The target is Immunity protein 50 from Actinomycetes.

Target sequence: MTLVKDLVHARPYPESLGSVDMDPFREADALQEAQLLDSRVCHLTATAALLFELRTSLQFEEGNAALLVVRGLRSFGWKSPGKQVPLAALTVVASAAEREDDSLRVSFEFFPEARLVVEGDLAEFYVLEVEGIGDVPPDYSSGDLKTVQGALPSWSSACSLLQASVSH

Starting nanobody, numbered sequentially along the chain: QLQLVESGGGLVQPGGSLRLSCEASGFTISSNLMYWYRQAPGKQRELVASINKGGTVHYADSVKGRFTISRDNAKNTVYLQMNSLRPEDTAIYYCAKSDYSRGDISKYWGKGTPVTVSS

Here is the predicted structure of the unmutated complex.
Amino acid sequence: MTLVKDLVHARPYPESLGSVDMDPFREADALQEAQLLDSRVCHLTATAALLFELRTSLQFEEGNAALLVVRGLRSFGWKSPGKQVPLAALTVVASAAEREDDSLRVSFEFFPEARLVVEGDLAEFYVLEVEGIGDVPPDYSSGDLKTVQGALPSWSSACSLLQASVSH
Amino acid sequence: QLQLVESGGGLVQPGGSLRLSCEASGFTISSNLMYWYRQAPGKQRELVASINKGGTVHYADSVKGRFTISRDNAKNTVYLQMNSLRPEDTAIYYCAKSDYSRGDISKYWGKGTPVTVSS
């Protein structure tokens, strides 16, 4: 049994996995309409991990969650110019990955307005099937926090790895 | 006022071609993930194709190699070129975009344009 958090510190998986439907390291806006659920920064391992809701992005034919892991972390910059509303989805409206010299820069713009820029040496992207959350994302406006969280991927969720990509 | 208007549907024989258009107003298609869906009689709407902000396209397996999604940002219009049409492509075809104003993502839909493929 693999947990989502196990992939944050795992070695890259074999290339025998299927190719990703939308590859965020090769295609601008590949993550458009995915939703950022959470992020983790581990300074001990110089790693940042971004956990996405994927059922909202119909560019993907399979998977209900995605994980993007930046290794050799150099910076993690979150900015929101206004107050965030509690229990609101952060929908990706733009995503890009750009390499300059030895630095990979992964950037996101969101609705409601926010921006995330993560820089590091290398990144990995995983399309996941998280167990027990179904095919339809929860309605944030009609549920309490516990109910909504129970219908979302989490770091402790059991999952299957469906697709993977590694940046260059 | 946000509006999506599809056109170009009609009756065509198997193996034929049609080009659908979706003219948008009230928003800019180049900033949005745009979709084509279809709904055959008695079935749920299904995704046919999408084109994202960056111009990357995706297709349902049933139409890969036969259908091409494209856009003209100057005309604020999305297209679906449908080649090698089959009777199972018979459906009402809808243009769509997502609405982010709710907690979950829902769609703004056009009125649809009917396509019939029959001998």
């Amino acid at each position: 049994m693999t947990l989502v958090k196990d992939l944050v510190h795992a070695r890259p998986y074999p290339e025998s996995l299927g190719s990703v439907d939308m590859d965020p390291f090769r295609e601008a806006d590949a993550l458009q309409e995915a939703q950022l659920l959470d992020s983790r920064v581990c300074h001990l391992t110089a790693t940042a991990a971004l956990l996405f809701e994927l059922r909202t992005s119909l560019q993907f034919e399979e998977g209900n969650a995605a994980l993007l892991v930046v290794r050799g972390l150099r910076s993690f910059g979150w900015k929101s110019p206004g107050k965030q509303v509690p229990l609101a989805a952060l929908t990706v409206v733009a995503s890009a990955a750009e390499r300059e010299d030895d630095s990979l820069r992964v950037s996101f713009e969101f609705f409601p307005e926010a921006r995330l820029v993560v820089e590091g040496d290398l990144a990995e992207f995983y399309v996941l099937e998280v167990e027990g959350i179904g095919d339809v994302p929860p309605d944030y406006s009609s549920g309490d926090l516990k109910t909504v969280q129970g219908a979302l991927p989490s770091w402790s969720s059991a999952c299957s790895l469906l697709q993977a990509s590694v940046s260059h | 006022q946000l509006q999506l208007v599809e056109s170009g549907g009609g009756l065509v024989q198997p193996g034929g071609s049609l080009r659908l258009s979706c003219e948008a107003s009230g928003f800019t298609i180049s900033s949005n993930l745009m979709y084509w869906y279809r709904q055959a009689p008695g079935k749920q709407r299904e995704l046919v194709a999408s084109i994202n902000k960056g111009g990357t396209v995706h297709y349902a397996d049933s139409v890969k190699g036969r259908f091409t999604i494209s856009r003209d940002n100057a005309k604020n219009t999305v297209y679906l070129q449908m080649n090698s049409l089959r009777p199972e492509d018979t459906a009402i075809y809808y243009c769509a975009k997502s609405d982010y104003s709710r907690g979950d993502i829902s769609k703004y839909w056009g009125k649809g344009t009917p396509v019939t493929v029959s001998s």

All structures and binding outcomes here are computational predictions, and none has been measured.

The first mutant, Gly54Arg/Val57Pro in the nanobody's CDR2, comes out far behind the start in the prediction. Gly54 makes a backbone hydrogen bond to target Asp29, while Val57 has no consistent partner. The mutant cannot be placed reliably, so any explanation is an inference: arginine may crowd the turn, or proline may distort the backbone. The start remains the running best.

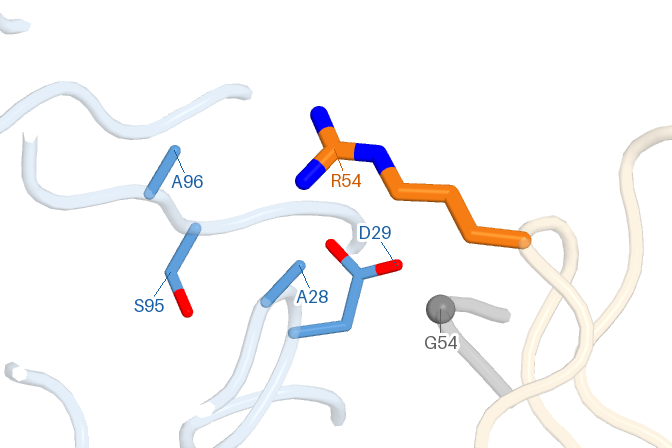
Gly54Arg, with the old residue in gray, the new one in orange, and target Ala28, Asp29, Ser95 and Ala96 in blue. Only one of the repeated predictions is pictured each time, with dashes for its possible hydrogen bonds; the text counts only contacts that most of the models share.

With Ser31Glu/Tyr59Asn, predicted binding is stronger. Before and after, position 31 in CDR1 only grazes target Gln32, and position 59 in CDR2 only grazes target Glu61. Elsewhere, binder Ile105 stops packing against target Glu33. These contacts do not explain the gain. Both replacements carry forward into the running best.

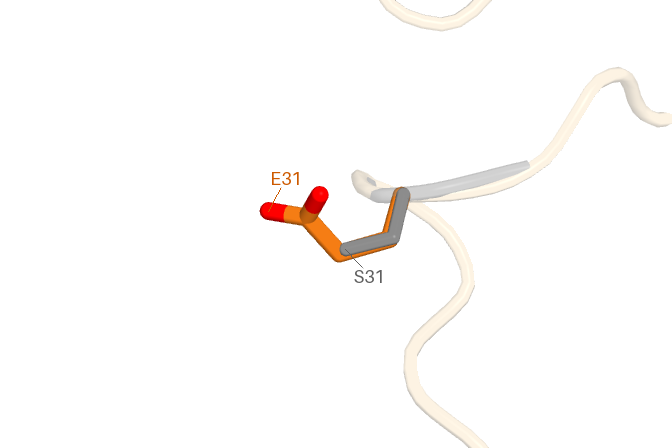
Ser31Glu, with no target residue close enough to be drawn.

Asn32Arg/Ser101Arg is predicted to be deleterious. Both original residues sit at the rim, Asn32 of CDR1 near target Gln32 and Ser101 of CDR3 near target Phe111. The mutant has no dependable binding mode and is dropped. Little direct contact is at stake, so the added bulk or positive charge may be the trouble.

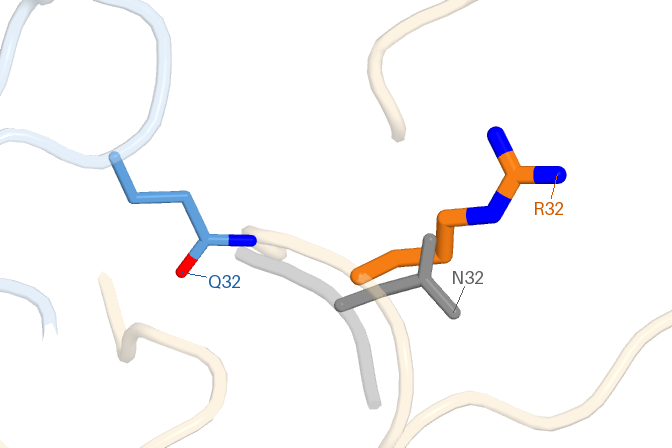
Asn32Arg beside target Gln32.

For Tyr100Asp/Ile105Val, both in CDR3, the predicted effect is strongly negative. Tyr100 hydrogen-bonds to target Glu33 and lies against that residue, Thr91, Val93 and Phe111, while Ile105 rests on target Thr56 and Pro137. No convincing complex emerges. Aspartate would remove the ring and bring a negative charge toward a glutamate, and valine would shorten the nonpolar reach.

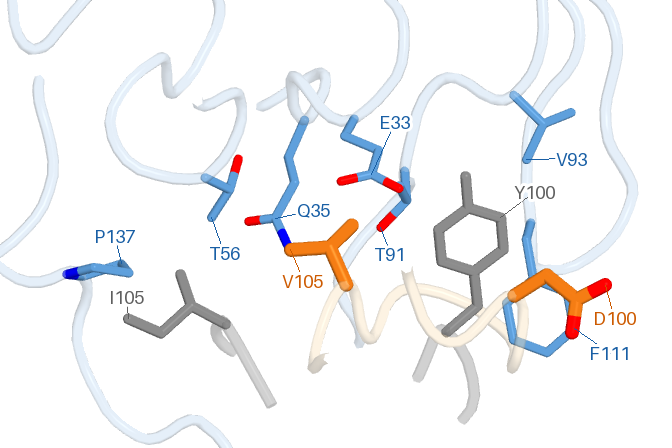
Tyr100Asp and Ile105Val among target Glu33, Thr56, Val93, Phe111 and Pro137.

Thr56Ile/Tyr100Met gives much weaker predicted binding. In the running best, the binder's Thr56 in CDR2 touches target Met22 and hydrogen-bonds to target Glu27. The new contacts are uncertain, but each replacement removes a hydroxyl, which plausibly leaves target Glu27 and Glu33 each short of a partner.

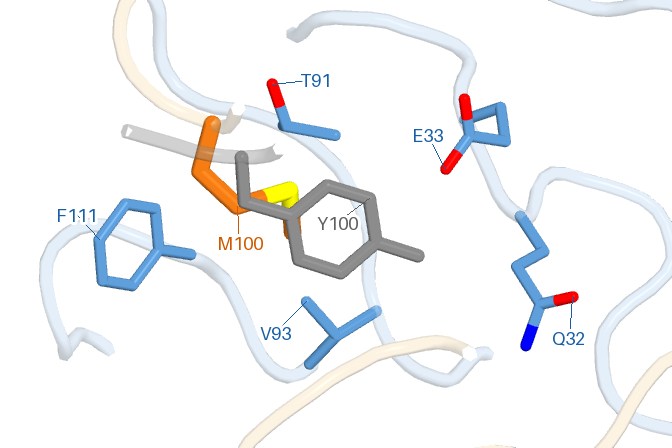
Tyr100Met with target Gln32, Glu33, Thr91, Val93 and Phe111.

His58Ser/Tyr100Phe falls far behind in the prediction. His58 in CDR2 sits against target Gln59 and Glu61 and hydrogen-bonds to the latter, a span serine may be too short to cover. Phenylalanine keeps the ring at position 100 but cannot hydrogen-bond to target Glu33. With paired replacements and no trustworthy structure, the loss cannot be assigned to that hydroxyl alone.

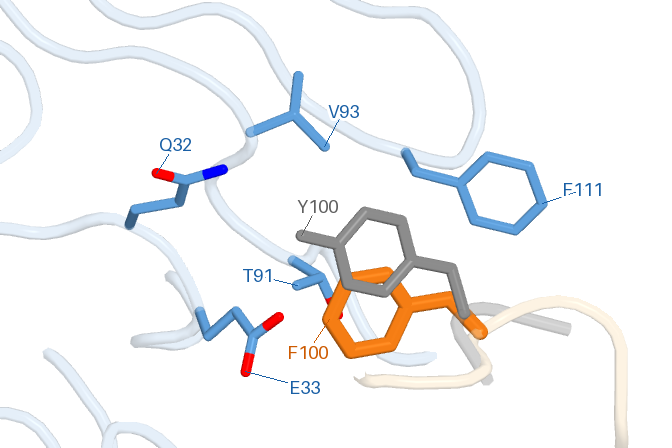
Tyr100Phe near target Glu33, Thr91, Val93 and Phe111.

Thr56Ile/Asn59Tyr is predicted to be highly deleterious. Asn59 hardly reaches target Glu61, and tyrosine restores the starting residue. The start adopts a defined binding mode and this mutant does not, which casts suspicion on isoleucine's inability to hydrogen-bond to target Glu27, although the reversion may also cost something.

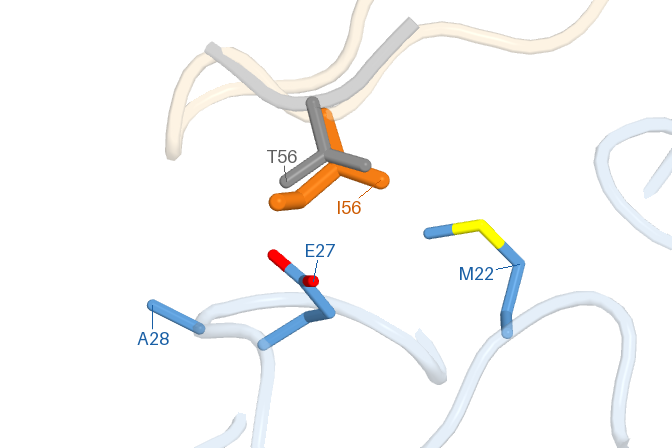
Thr56Ile alongside target Met22, Glu27 and Ala28.

The predicted effect of Leu33His/His58Lys is large and negative. Leu33 in CDR1 nestles among target Gln32, Glu33 and Gln59, and His58 engages target Gln59 and Glu61. Neither new side chain can be located with confidence. A polar, flat histidine may fit poorly in leucine's place, and any attraction between lysine and target Glu61 fails to rescue the pair.

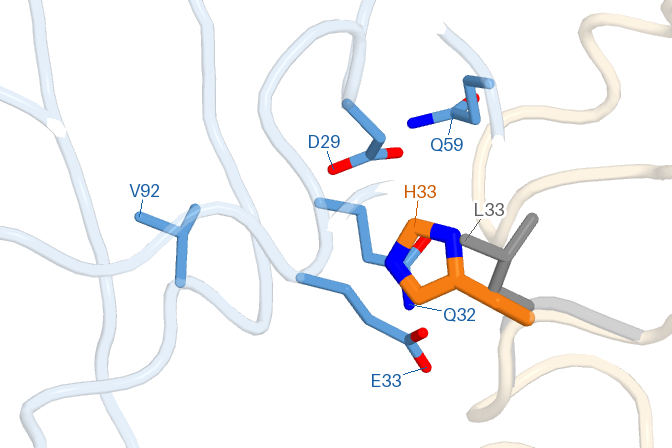
Leu33His amid target Asp29, Gln32, Glu33, Gln59 and Val92.

With Glu31Asp/Thr56Tyr, predicted binding is far weaker. Position 31 keeps its charge and has only a glancing contact with target Gln32 to lose. At binder position 56, tyrosine retains a hydroxyl but holds it much farther out, so it may overshoot target Glu27 or crowd target Met22. The modelled complex is too uncertain to confirm either idea.

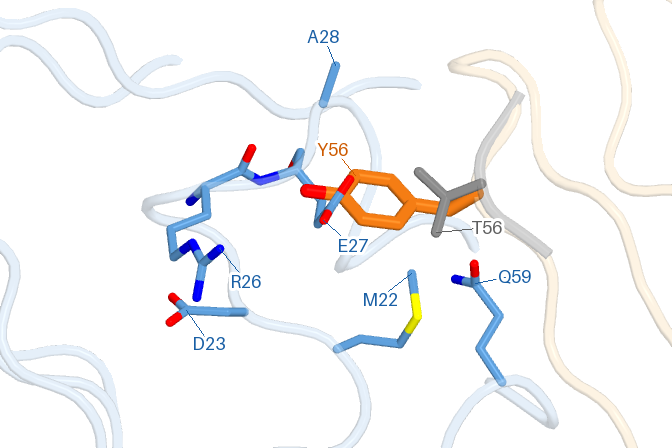
Thr56Tyr with target Met22, Asp23, Arg26, Glu27 and Gln59.

Lys53Gly/Ser101Arg comes out a long way behind in the prediction. Lys53 in CDR2 lies against target Asp29, a favorable charge pairing, and its backbone hydrogen-bonds to target Gln32. Glycine removes the side chain and may loosen the loop, while arginine again adds bulk near target Phe111. The mutant finds no settled orientation.

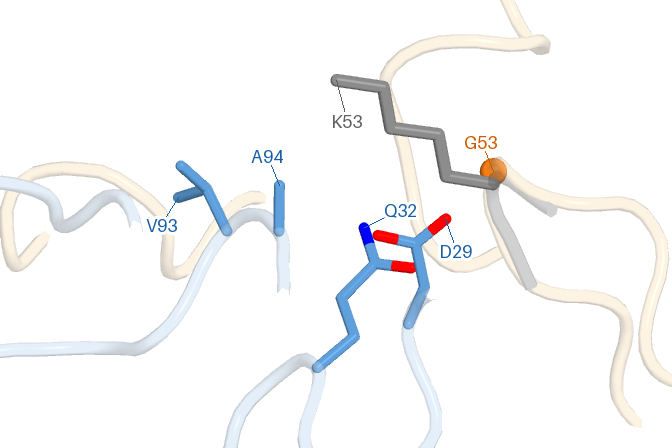
Lys53Gly near target Asp29, Gln32, Val93 and Ala94.

Ser98Arg/Tyr100Trp has a strongly negative predicted effect. Both original CDR3 residues hydrogen-bond to target Glu33. Arginine could in principle pair with that carboxylate, and tryptophan is still aromatic, yet no reliable complex results. Two enlarged side chains may be more than this spot can hold.

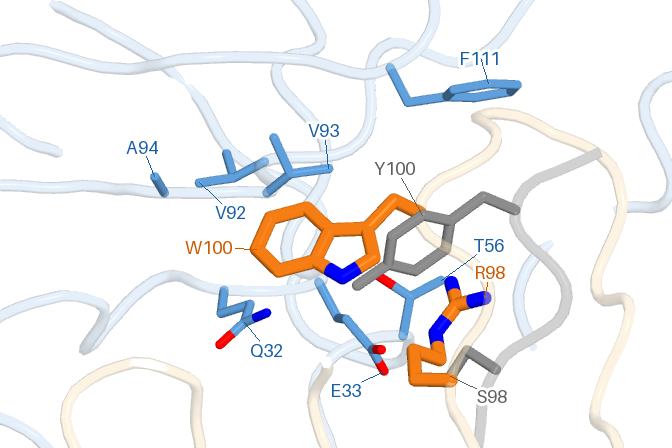
Ser98Arg and Tyr100Trp with target Gln32, Glu33, Thr56, Val93 and Phe111.

Tyr35Ala/Tyr100Met is predicted to be severely deleterious. Tyr35 in CDR1 hydrogen-bonds to target Glu33 and leans on target Leu58. The mutant's placement is unresolved, but it lacks both tyrosines that address this glutamate, so it probably loses polar anchoring and ring packing together. The running best still carries only Ser31Glu/Tyr59Asn.

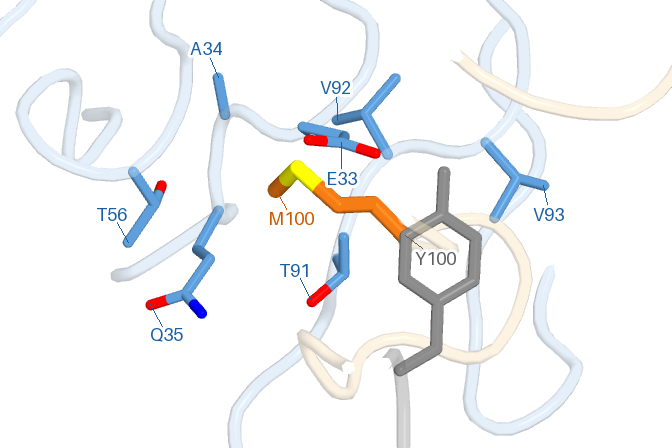
Tyr100Met among target Glu33, Gln35, Thr56, Thr91 and Val93.

Ser50Phe/Ser98Thr comes out ahead in the prediction. Ser50 in CDR2 scarcely reaches target Gln59, whereas phenylalanine packs against it. Thr98 preserves the hydrogen bond to target Glu33 and adds packing there. Binder His58 loses its contacts with target Glu61, which suggests they are dispensable. Better filling of the interface may explain the gain, though neither replacement is tested alone. Both enter the running best.

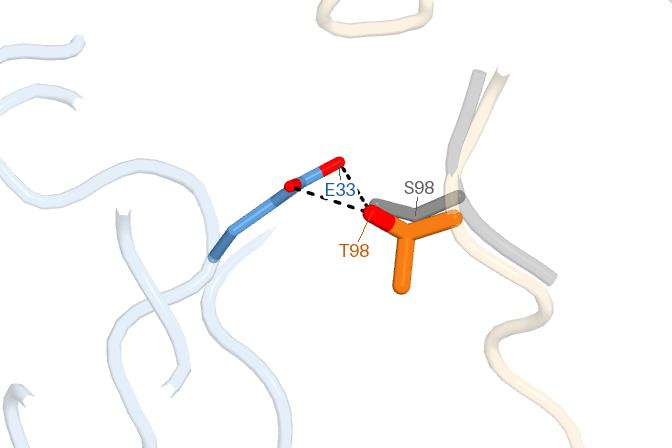
Ser98Thr next to target Glu33.

For Leu33Met/Tyr35Asn, predicted binding is much weaker. Leu33 fits against target Gln32, Glu33 and Gln59, while Tyr35 hydrogen-bonds to target Glu33 and packs against it and Leu58. No clear arrangement replaces these contacts. Asparagine probably lacks the reach, and flexible methionine may not reproduce leucine's branched shape.

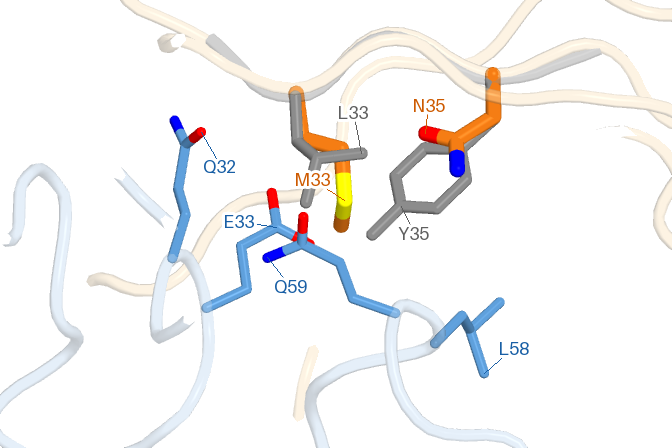
Leu33Met and Tyr35Asn with target Gln32, Glu33, Leu58 and Gln59.

Thr98Ser/Gly103Phe, both in CDR3, is predicted to be beneficial. Position 103 trades a backbone hydrogen bond to target Gln35 for packing against Tyr140 and Ser141 in a target helix, while Ser98 keeps the bond to target Glu33 without threonine's packing. Binder Arg102 now touches target Val85 and forms a backbone-to-backbone hydrogen bond with target Ala89, and binder Phe50 reaches target Leu58. Packing is lost between Tyr35 and target Glu33, and between Ile105 and target Pro137. A broader CDR3 footprint plausibly outweighs those losses, and this mutant becomes the running best.

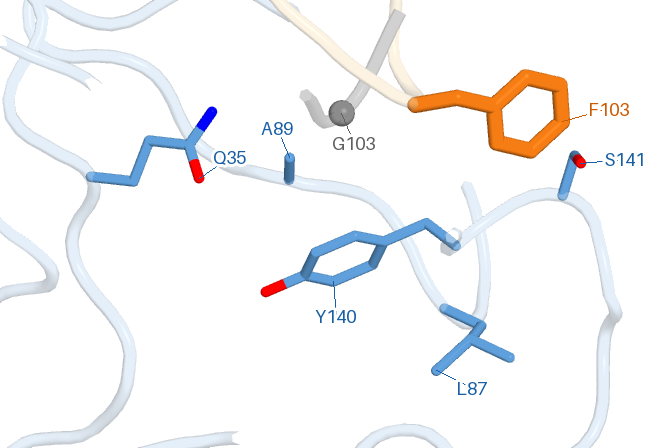
Gly103Phe with target Gln35, Leu87, Ala89, Tyr140 and Ser141.

Asn32Tyr/Phe103Gly lands far behind in the prediction. It removes the ring resting on target Tyr140 and Ser141 and puts a bulky residue where Asn32 just skims target Gln32. Earlier designs with Gly103 have a defined binding mode and this one does not, so the tyrosine may contribute too.

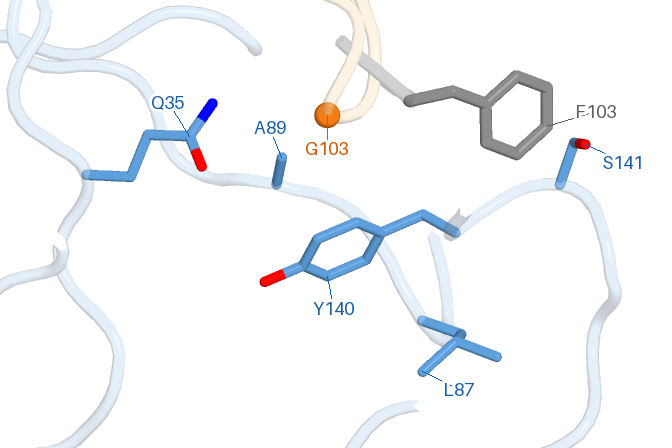
Phe103Gly near target Gln35, Leu87, Ala89, Tyr140 and Ser141.

With Tyr100His/Phe103Leu, the predicted effect is sharply negative. The new contacts cannot be assigned. Histidine may be too short to bond with target Glu33 while covering target Val93 and Phe111, and leucine, though hydrophobic, offers no aromatic face to target Tyr140.

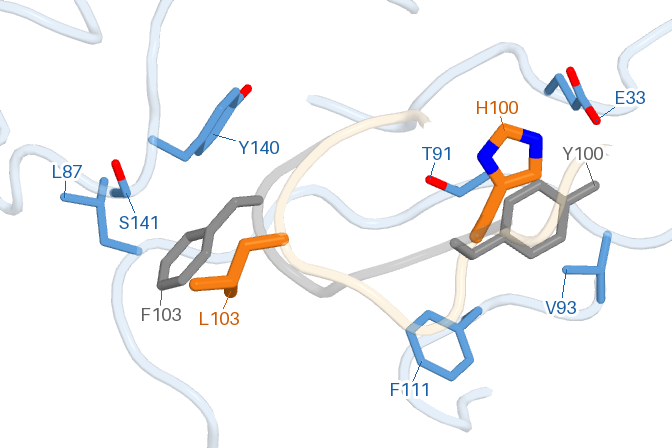
Tyr100His and Phe103Leu among target Glu33, Val93, Phe111, Tyr140 and Ser141.

Asn32Thr/Leu33Asn yields far weaker predicted binding. Asn32 is marginal to the interface, but Leu33 packs against target Gln32, Glu33 and Gln59, and the mutant has no credible fit. As with histidine and methionine, losing leucine's branched nonpolar shape is a reasonable explanation, although each comes with a second replacement.

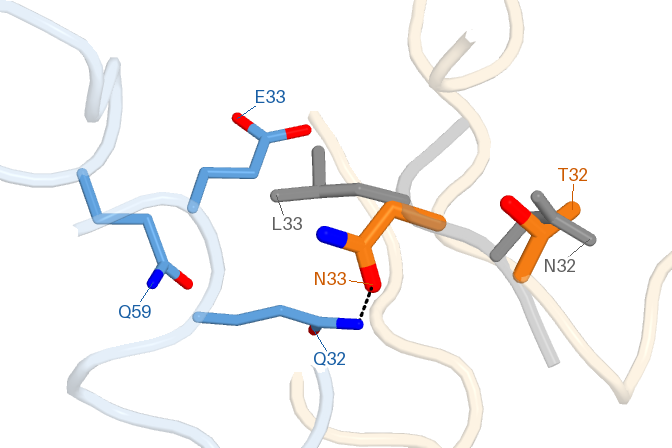
Asn32Thr and Leu33Asn beside target Gln32, Glu33 and Gln59.

The best design overall is the one produced by Thr98Ser/Gly103Phe. It differs from the start by Ser31Glu/Ser50Phe/Tyr59Asn/Gly103Phe, with position 98 back at serine. Its predicted binding is much stronger than the start's, and its interface is modelled with moderate confidence.

Final sequence: QLQLVESGGGLVQPGGSLRLSCEASGFTISENLMYWYRQAPGKQRELVAFINKGGTVHNADSVKGRFTISRDNAKNTVYLQMNSLRPEDTAIYYCAKSDYSRFDISKYWGKGTPVTVSS

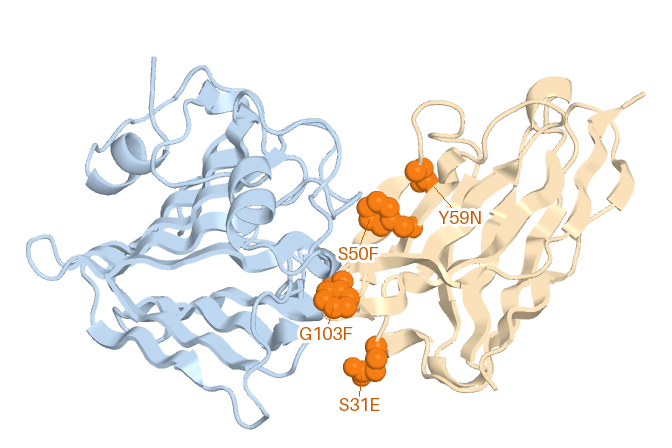
The whole final complex, with the target in pale blue, the binder in pale orange and the side chains that differ from the start as orange spheres.

The predictions favor a binder that surrounds target Glu33 with hydroxyls: tyrosines at positions 35 and 100, and a small serine or threonine at 98. Tyr100 also covers the strand surface formed by target Thr91, Val93 and Phe111. Around this center they favor nonpolar packing, with Leu33 against target Gln32, Glu33 and Gln59, framework Leu47 and Phe50 against target Leu58, Ile105 against target Glu33 and Thr91, and Phe103 against target Tyr140 and Ser141. Binder Arg102 adds a backbone link to target Ala89.

Along the target loop bearing Glu27 and Asp29, the favored design keeps the compact hydrogen-bonding arrangement of binder Asn52, Lys53, Gly54 and Thr56. It also retains Glu31 and Asn59, whose joint benefit has no evident source in the contacts.

The predictions disfavor mutants that replace Leu33, Tyr35, Thr56 or Tyr100 of the binder, even with similar residues, or that disturb the CDR2 turn or add bulk at positions 32, 98 or 101. Because every mutant pairs two replacements, these preferences for individual positions remain inferences.